User: The target is a BTB domain-containing protein from Deefgea.

Target sequence: MAEIKLKRTTWRGAILLEGTEPLMVKVSQASENQLELTSPNALPLDVVMRFYLDVLDASRKNHEYIPMKVKVAESVLVASAHVFRSKLKITQIDEKPLAMLKTALDALN

Starting minibinder sequence: NKEEEKEEDMIYLIKLLRKILKRLKKMLKEEDEEDEEEIKEMLEDFKILFRILQKYAPPGPAKEILKESEKFLKKFQ

Here is the predicted structure of the unmutated complex.
């Protein structure tokens, strides 16, 4: 029942895949358990993937890279923008990275 | 343009590799048993990034971190 509201972001991230180049994404919205992002290429469905979320720390000078596991829940091609828009679930995130994510989310308006 | 975006992506990945390496070295020094699983996962991420950057990174910016990364990885093989 408890659905956490997504906040708008300008964060970037990298999805790590075995055997291929990492997929660079732009994160448009995020919460403690979901990400909405755009990517230049389609994301693999039904695959749990390692993801590093790039956020700025409180000083807004240092990048923090938050590791987590994600899986695509929904994906659509936005033809007019030539990007794929996807909603991802955060399927696993350790306590320390989760605290970093919560701090970064709290710094958003 | 696409050429600038690809270069920015490679710089991003180089910085990520450096951060993961620093983090791994710190965690290994601390010898905390609770970190063992995270170390294993970060090491796998590190190997993926190293392989990709070794193959595709532009010369210059990545040269030193790739040398350091290779030396680090030999300790685990």

Every structure and every effect on binding discussed here is computed, not measured.

Does changing the binder with Y12E, D45G and L49H improve binding, or is it a liability?

Expert: It's predicted to be a major liability, and the mutant has no reliable placement on the target. In the starting binder, Tyr12 lies against the target's Gly13, Ala14, Met24, Asp54 and Tyr65 and hydrogen-bonds to the backbone of Tyr52. On the binder's second helix, Asp45 forms a salt bridge with target Arg50 and a hydrogen bond with Tyr52, while Leu49 covers target Leu16. With all these side chains replaced together, none can be singled out. The start remains the working design, which only a better mutant replaces.

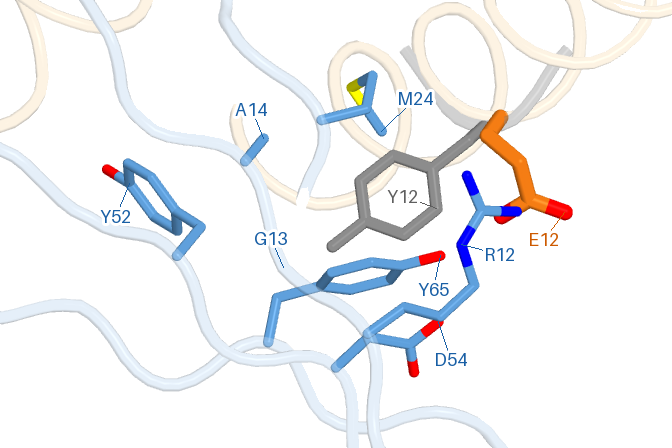
Y12E is overlaid on the earlier pose near target Ala14, Met24 and Tyr65, with the old side chain gray, the new one orange and target residues blue. These views use one predicted model apiece and draw its polar contacts as dashes; a bond that most other predictions lack is treated as absent in the text.

User: Does binding survive Y12H, L13V and D32K intact?

Expert: No, it weakens in the prediction. The binder's smaller His12 rests only against target Arg12, giving up the tyrosine's broad footprint. Binder Val13 keeps target Met24 but loses Pro22, which binder Leu49 now touches. Position 32, in a binder loop, makes no lasting contact either way, so reduced coverage by the first helix is the likelier cause.

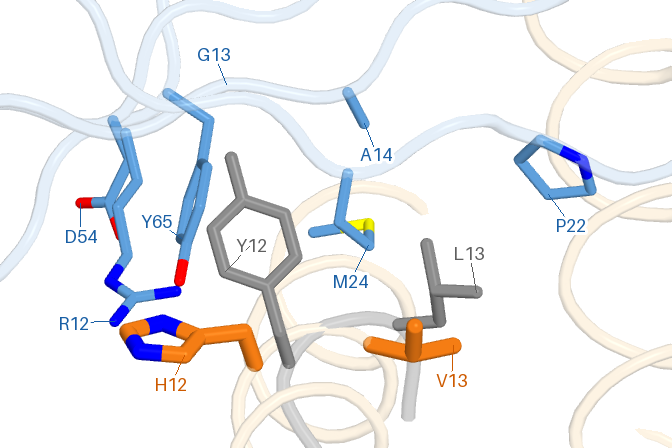
Y12H and L13V are shown with target Arg12, Pro22 and Met24.

User: Could K6R and I20F give the binder a tighter hold on the target?

Expert: No, the modelled hold is far looser, and the binder sits differently. Its Ile20 normally meets target Tyr52, whereas Phe20 ends up against Met24. Binder Arg6 grazes target Tyr52, where the lysine had no regular partner. The bulky ring may not fit the original arrangement.

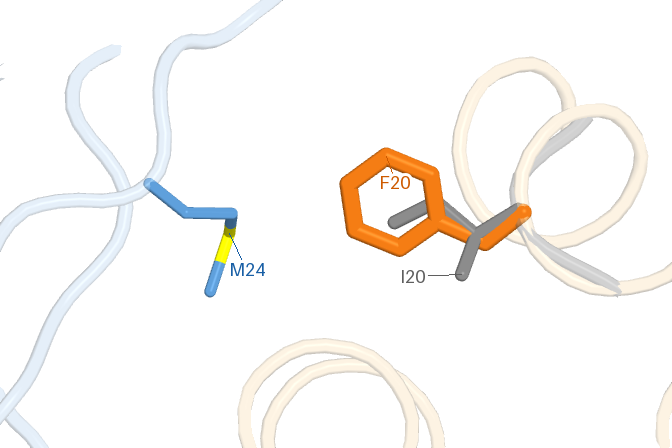
I20F is shown beside target Met24, with the old binder overlaid on the new pose.

User: Are K15V, K19R and D45R an improvement or a liability?

Expert: They're a severe predicted liability, leaving no dependable docking. In the working design, binder Lys15 brushes target Tyr65, and binder Lys19 lies along that ring and hydrogen-bonds to the backbone of His63. D45R puts a positive charge where the aspartate pairs with target Arg50. Repulsion there is plausible, though the lysine changes may also contribute.

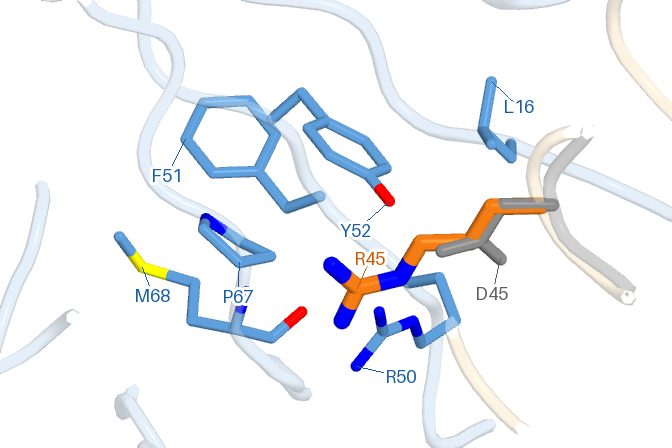
D45R is overlaid on the earlier pose near target Leu16, Arg50 and Tyr52.

User: Does binding come through K6V and D9E intact?

Expert: No, it's predicted to weaken. Binder position 6 stays clear of the target with either side chain. Binder Asp9 touches target Met24 and forms a salt bridge with target Arg12, while Glu9 keeps only the Met24 contact. The charge is unchanged, so the extra length may put the carboxylate in a less useful place.

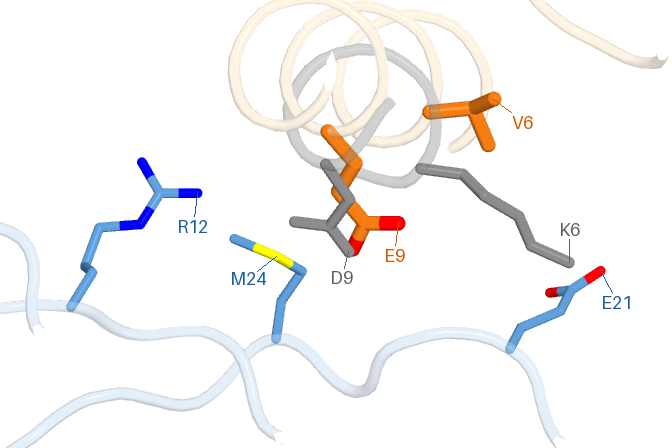
D9E and K6V are shown with target Arg12, Glu21 and Met24.

User: Could Y12G, L13A and E41Q tighten the hold?

Expert: No, the expected hold is much looser, with no convincing bound arrangement. The binder loses the side chains that cover the target around Ala14, Pro22 and Met24, and glycine also tends to destabilize a helix. E41Q removes the charge that lets binder Glu41 pair with target Arg50 and Lys69. Any of these losses could matter.

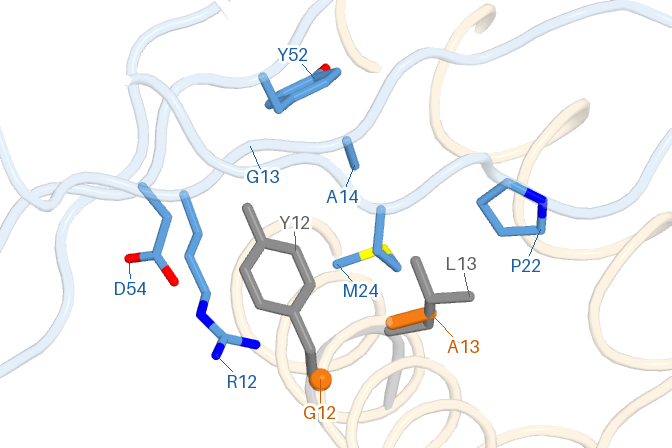
Y12G and L13A are shown with target Ala14, Pro22 and Met24.

User: Do K6M, K19R and E41N help binding or hurt it?

Expert: They hurt it badly in the prediction, which cannot place the binder with confidence. Binder Lys6 has no regular partner to lose, but Arg19 alters the side chain lying along target Tyr65. The binder's short, neutral Asn41 cannot form salt bridges with target Arg50 and Lys69. Both of these interface changes are suspects.

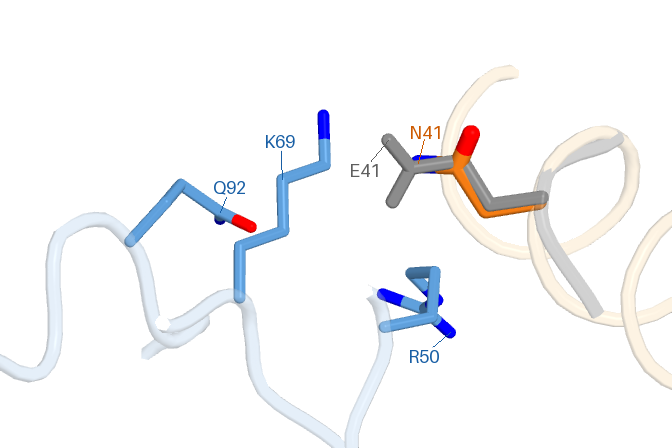
E41N is overlaid on the earlier pose near target Arg50, Lys69 and Gln92.

User: Does binding survive K6E and D35E?

Expert: Yes, predicted binding is essentially intact. Binder position 6 remains out of contact despite the charge reversal, and Glu35 loses only the aspartate's faint touch on target Lys96. Both positions seem peripheral. With no gain, the working design stays as it is.

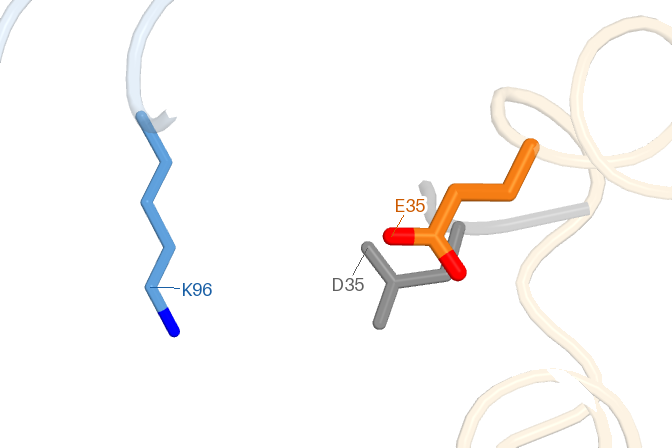
D35E is shown with target Lys96.

User: Could Y12R and E44I give the binder a tighter hold?

Expert: Yes, the predicted hold is tighter, and both changes enter the working design. Binder Arg12 gives up much of the tyrosine's footprint, lying against target Met24 and the target's own Arg12 despite their like charges. Binder Ile44 reaches target Glu18, where the old glutamate had no stable contact. Elsewhere, binder Ile48 gains contact with target Leu16 and Glu18, and binder Glu5 forms a salt bridge with target Lys26. Replacing an acid with a nonpolar side chain may let the second helix settle against the Glu18 loop, but the credit belongs to the pair.

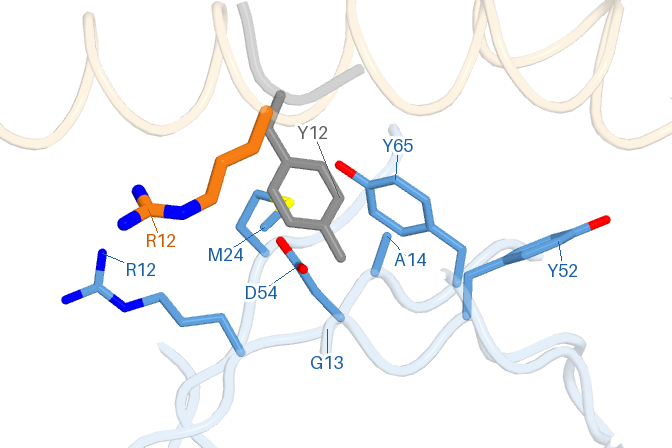
Y12R is shown with target Arg12, Met24, Asp54 and Tyr65.

User: Do D9E and L16I improve on that design, or are they a liability?

Expert: They're a large predicted liability, and no trustworthy complex emerges. In the working design, binder Asp9 touches target Met24, and binder Leu16 nestles against target Tyr52 and Tyr65. Both changes look conservative, but glutamate is longer than aspartate, and isoleucine branches closer to the backbone than leucine. Exact shape may matter at either site.

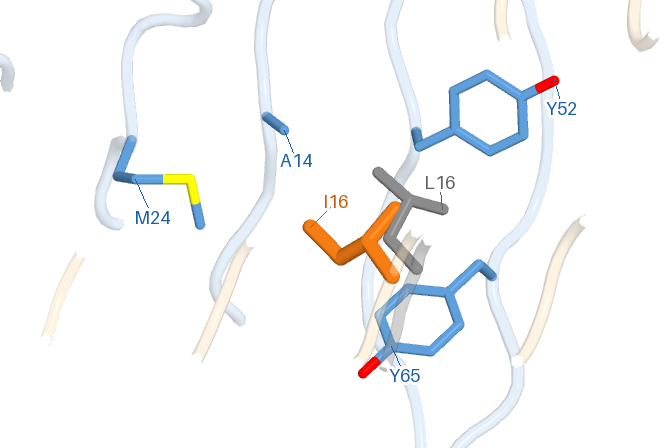
L16I is shown with target Ala14, Met24, Tyr52 and Tyr65.

User: Does binding survive K19R, E41W and D45L intact?

Expert: No, computed binding weakens drastically and the binder finds no settled position. Its Glu41 and Asp45 both pair with target Arg50, and Glu41 also pairs with Lys69. Tryptophan and leucine offer nonpolar bulk to a basic patch that probably needs acids. K19R also changes the binder's contact with target Tyr65, so the blame may be shared.

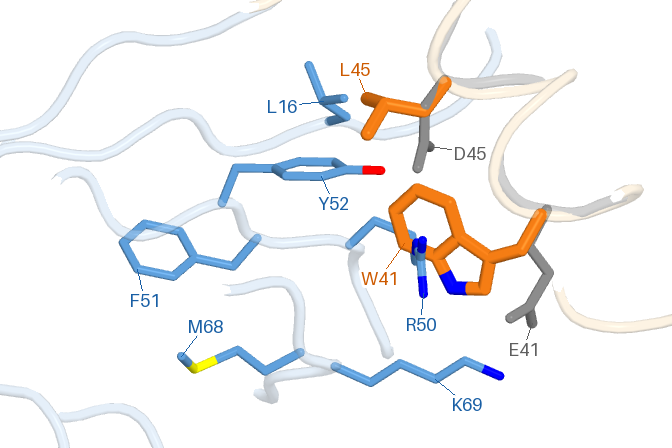
D45L and E41W are overlaid on the earlier pose near target Arg50, Tyr52 and Lys69.

User: Could L49M, R51M and Y56R make the hold tighter?

Expert: No, it's predicted to be far looser. Binder Arg56 gains a salt bridge with target Glu21, which the tyrosine only skims. However, binder Met49 keeps target Leu16 while losing Pro22, and Met51 loses the arginine's slight contact with target Thr20. Binder Ile48 also lifts off target Leu16, Glu18 and Pro22. The new charge pair apparently cannot make up for the lost packing.

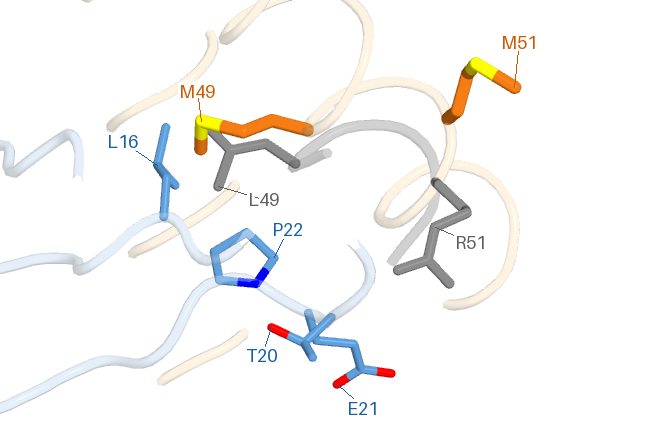
L49M and R51M are shown with target Leu16, Thr20, Glu21 and Pro22.

User: Are I20F and E41Y a benefit or a liability?

Expert: They're a serious liability in the model, and the binder docks another way. Its Phe20 again lands on target Met24 instead of Tyr52. Binder Tyr41 only brushes target Arg12 and Lys26, and the glutamate's salt bridges to Arg50 and Lys69 are gone. Both Phe20 mutants shift position, which suggests that the ring disrupts the fit.

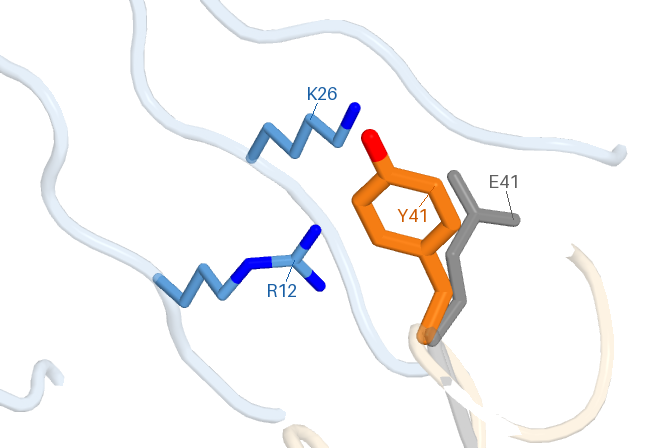
E41Y is shown near target Arg12 and Lys26, with the old binder overlaid on the new pose.

User: Does binding stay intact with R12M and L13V?

Expert: Yes, it's predicted to stay about the same, so the working design is unchanged. Binder Met12 avoids the like-charge encounter and covers target Gly13, Ala14, Met24, Asp54 and Tyr65, much as tyrosine did. Binder Lys15 gains contact with target Tyr65. Meanwhile, binder Val13 keeps target Met24 but loses Pro22, and binder Ile48 loses target Glu18. These gains and losses may cancel, and position 12 evidently need not be charged.

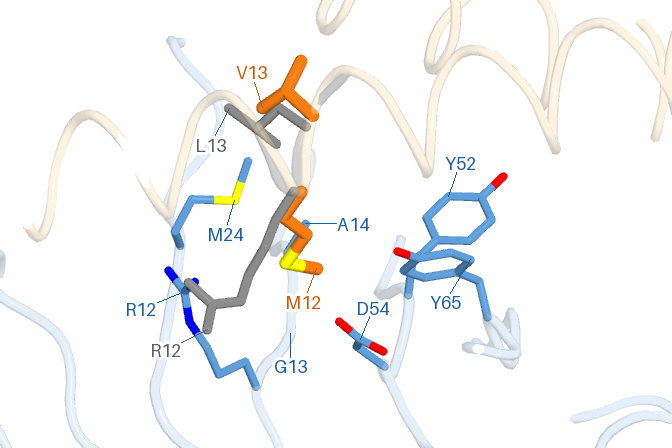
R12M and L13V are shown with target Ala14, Met24, Asp54 and Tyr65.

User: Could R12Y, K19I and I48W give a tighter hold?

Expert: No, the prediction is a much looser hold with no credible docking. Tyrosine at binder position 12 is accommodated in the starting design, so suspicion falls more on the other changes. Binder Ile19 replaces the long lysine lying along target Tyr65, and Trp48 may be too large for the space isoleucine fills against target Leu16, Glu18 and Pro22.

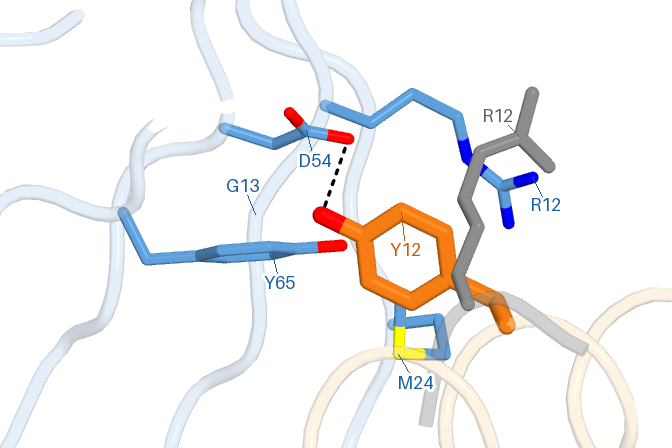
R12Y is shown with target Arg12, Met24, Asp54 and Tyr65.

User: Do E5K and L16I improve binding, or count against it?

Expert: They count heavily against it in the prediction. Binder Lys5 loses the glutamate's salt bridge to target Lys26, and a bridge between binder Glu38 and target Arg50 also disappears. Binder Ile16 still touches target Tyr52 and Tyr65, so the contacts show no clear fault there. Both mutants carrying L16I fare very poorly, but neither isolates it.

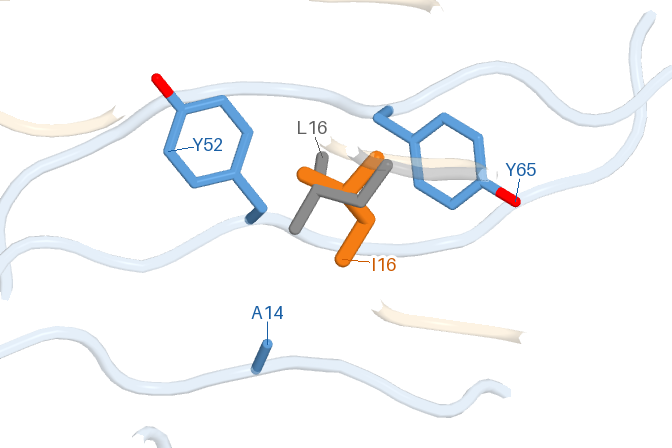
L16I is shown with target Ala14, Tyr52 and Tyr65.

User: Does binding survive D9Y and E41I?

Expert: No, modelled binding weakens sharply. Binder Tyr9 keeps target Met24 and adds a hydrogen bond to the backbone of Pro22, and binder Arg23 gains contact with target Pro67. But binder Ile41 merely leans on target Arg50, without the salt bridges to it and Lys69. Binder Glu5 also loses target Lys26, and binder Leu13 loses target Met24. The lost charge pairs probably outweigh the additions.

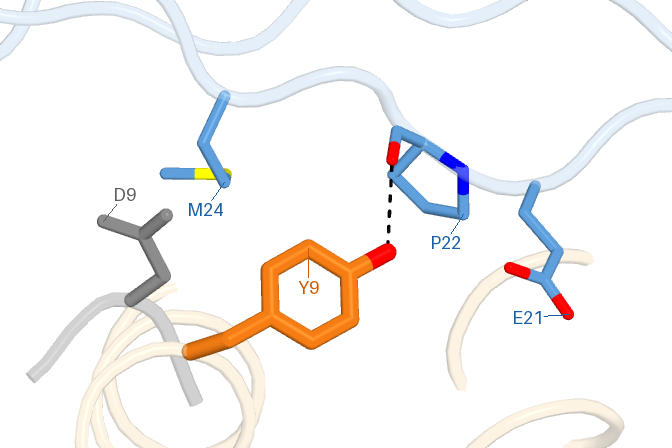
D9Y is shown with target Glu21, Pro22 and Met24.

User: Could E8D, M27K and I52L give the binder a tighter hold?

Expert: Yes, a tighter hold is predicted, and all three join the working design. Binder Asp8 forms a salt bridge with target Arg12 that the glutamate did not, perhaps easing the like-charge encounter with binder Arg12. Binder Leu52 touches target Glu21 and Pro22 just as isoleucine did, and position 27 stays out of contact. Binder Arg23 gains a hydrogen bond to the backbone of target Tyr65, while binder Glu38 loses its bridge to target Arg50. The new bonds are a plausible explanation, though no single change can be credited.

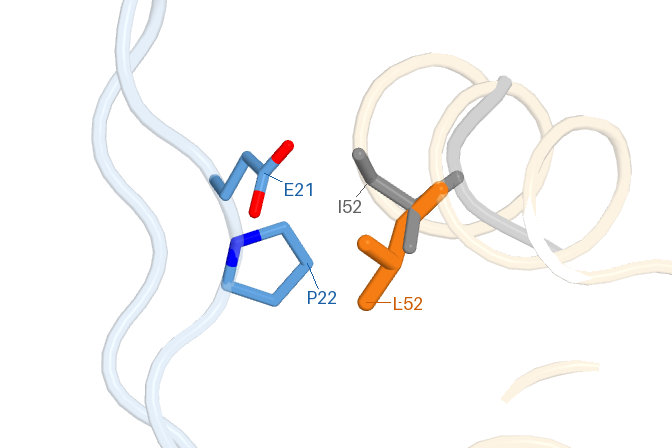
I52L is shown with target Glu21 and Pro22.

User: Do R23E and K55R improve binding, or are they a liability?

Expert: They're a predicted liability and are not kept. Binder Arg23 donates a hydrogen bond to the backbone of target Tyr65, which glutamate cannot do, and Glu23 finds no other partner. Binder position 55 has no lasting contact as lysine or arginine, making R23E the likelier cause.

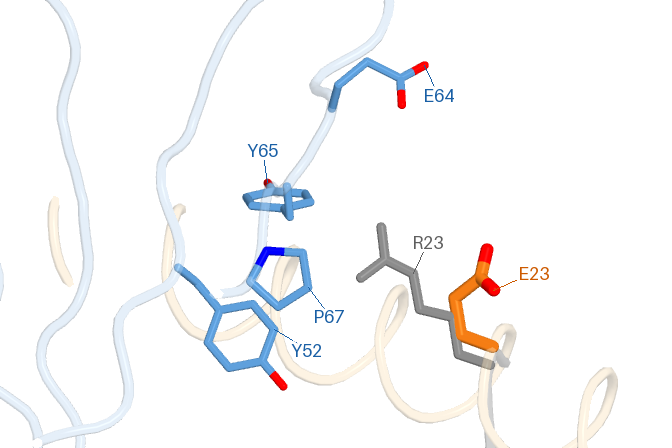
R23E is shown with target Tyr52, Glu64, Tyr65 and Pro67.

User: Which design comes out best, and what does this target want from a binder?

Expert: The best carries E8D, Y12R, M27K, E44I and I52L. It is predicted to bind far better than the start, with a confidently modelled interface.

Final sequence: NKEEEKEDDMIRLIKLLRKILKRLKKKLKEEDEEDEEEIKEMLIDFKILFRLLQKYAPPGPAKEILKESEKFLKKFQ

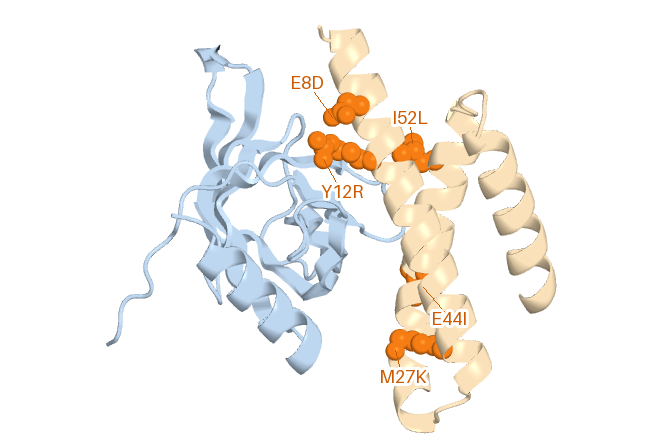
The final complex is shown with the target pale blue, the binder pale orange and the side chains that differ from the start as orange spheres.

The predictions favor acids facing the target's basic residues. Binder Glu41 and Asp45 serve target Arg50, with Glu41 also reaching Lys69 and Asp45 hydrogen-bonding to Tyr52. Every mutant replacing either fares far worse, though always alongside other changes. Binder Glu5 and Asp8 pair with target Lys26 and Arg12.

They also favor medium-sized aliphatic side chains for packing. Binder Leu16 and Ile20 meet target Tyr52, and binder Leu13, along with Asp9, meets target Met24. Binder Ile44, Ile48, Leu49 and Leu52 cover the target's stretch from Leu16 to Pro22.

Long side chains complete the modelled interface. Binder position 12 accommodates arginine, methionine or tyrosine beside target Met24, and in the final design its arginine pairs with target Asp54. Binder Lys19 lies along target Tyr65 and pairs with Glu64, while binder Arg23 bonds to the Tyr65 backbone.

On the binder, the predictions argue against losing the acids at 41 and 45, reversing the charges at 5 and 23, shortening position 12, or putting large rings at 20 and 48. Even the mild-looking D9E, L16I and K19R appear only in mutants with weaker predicted binding, so the side chains already there are the safer choice.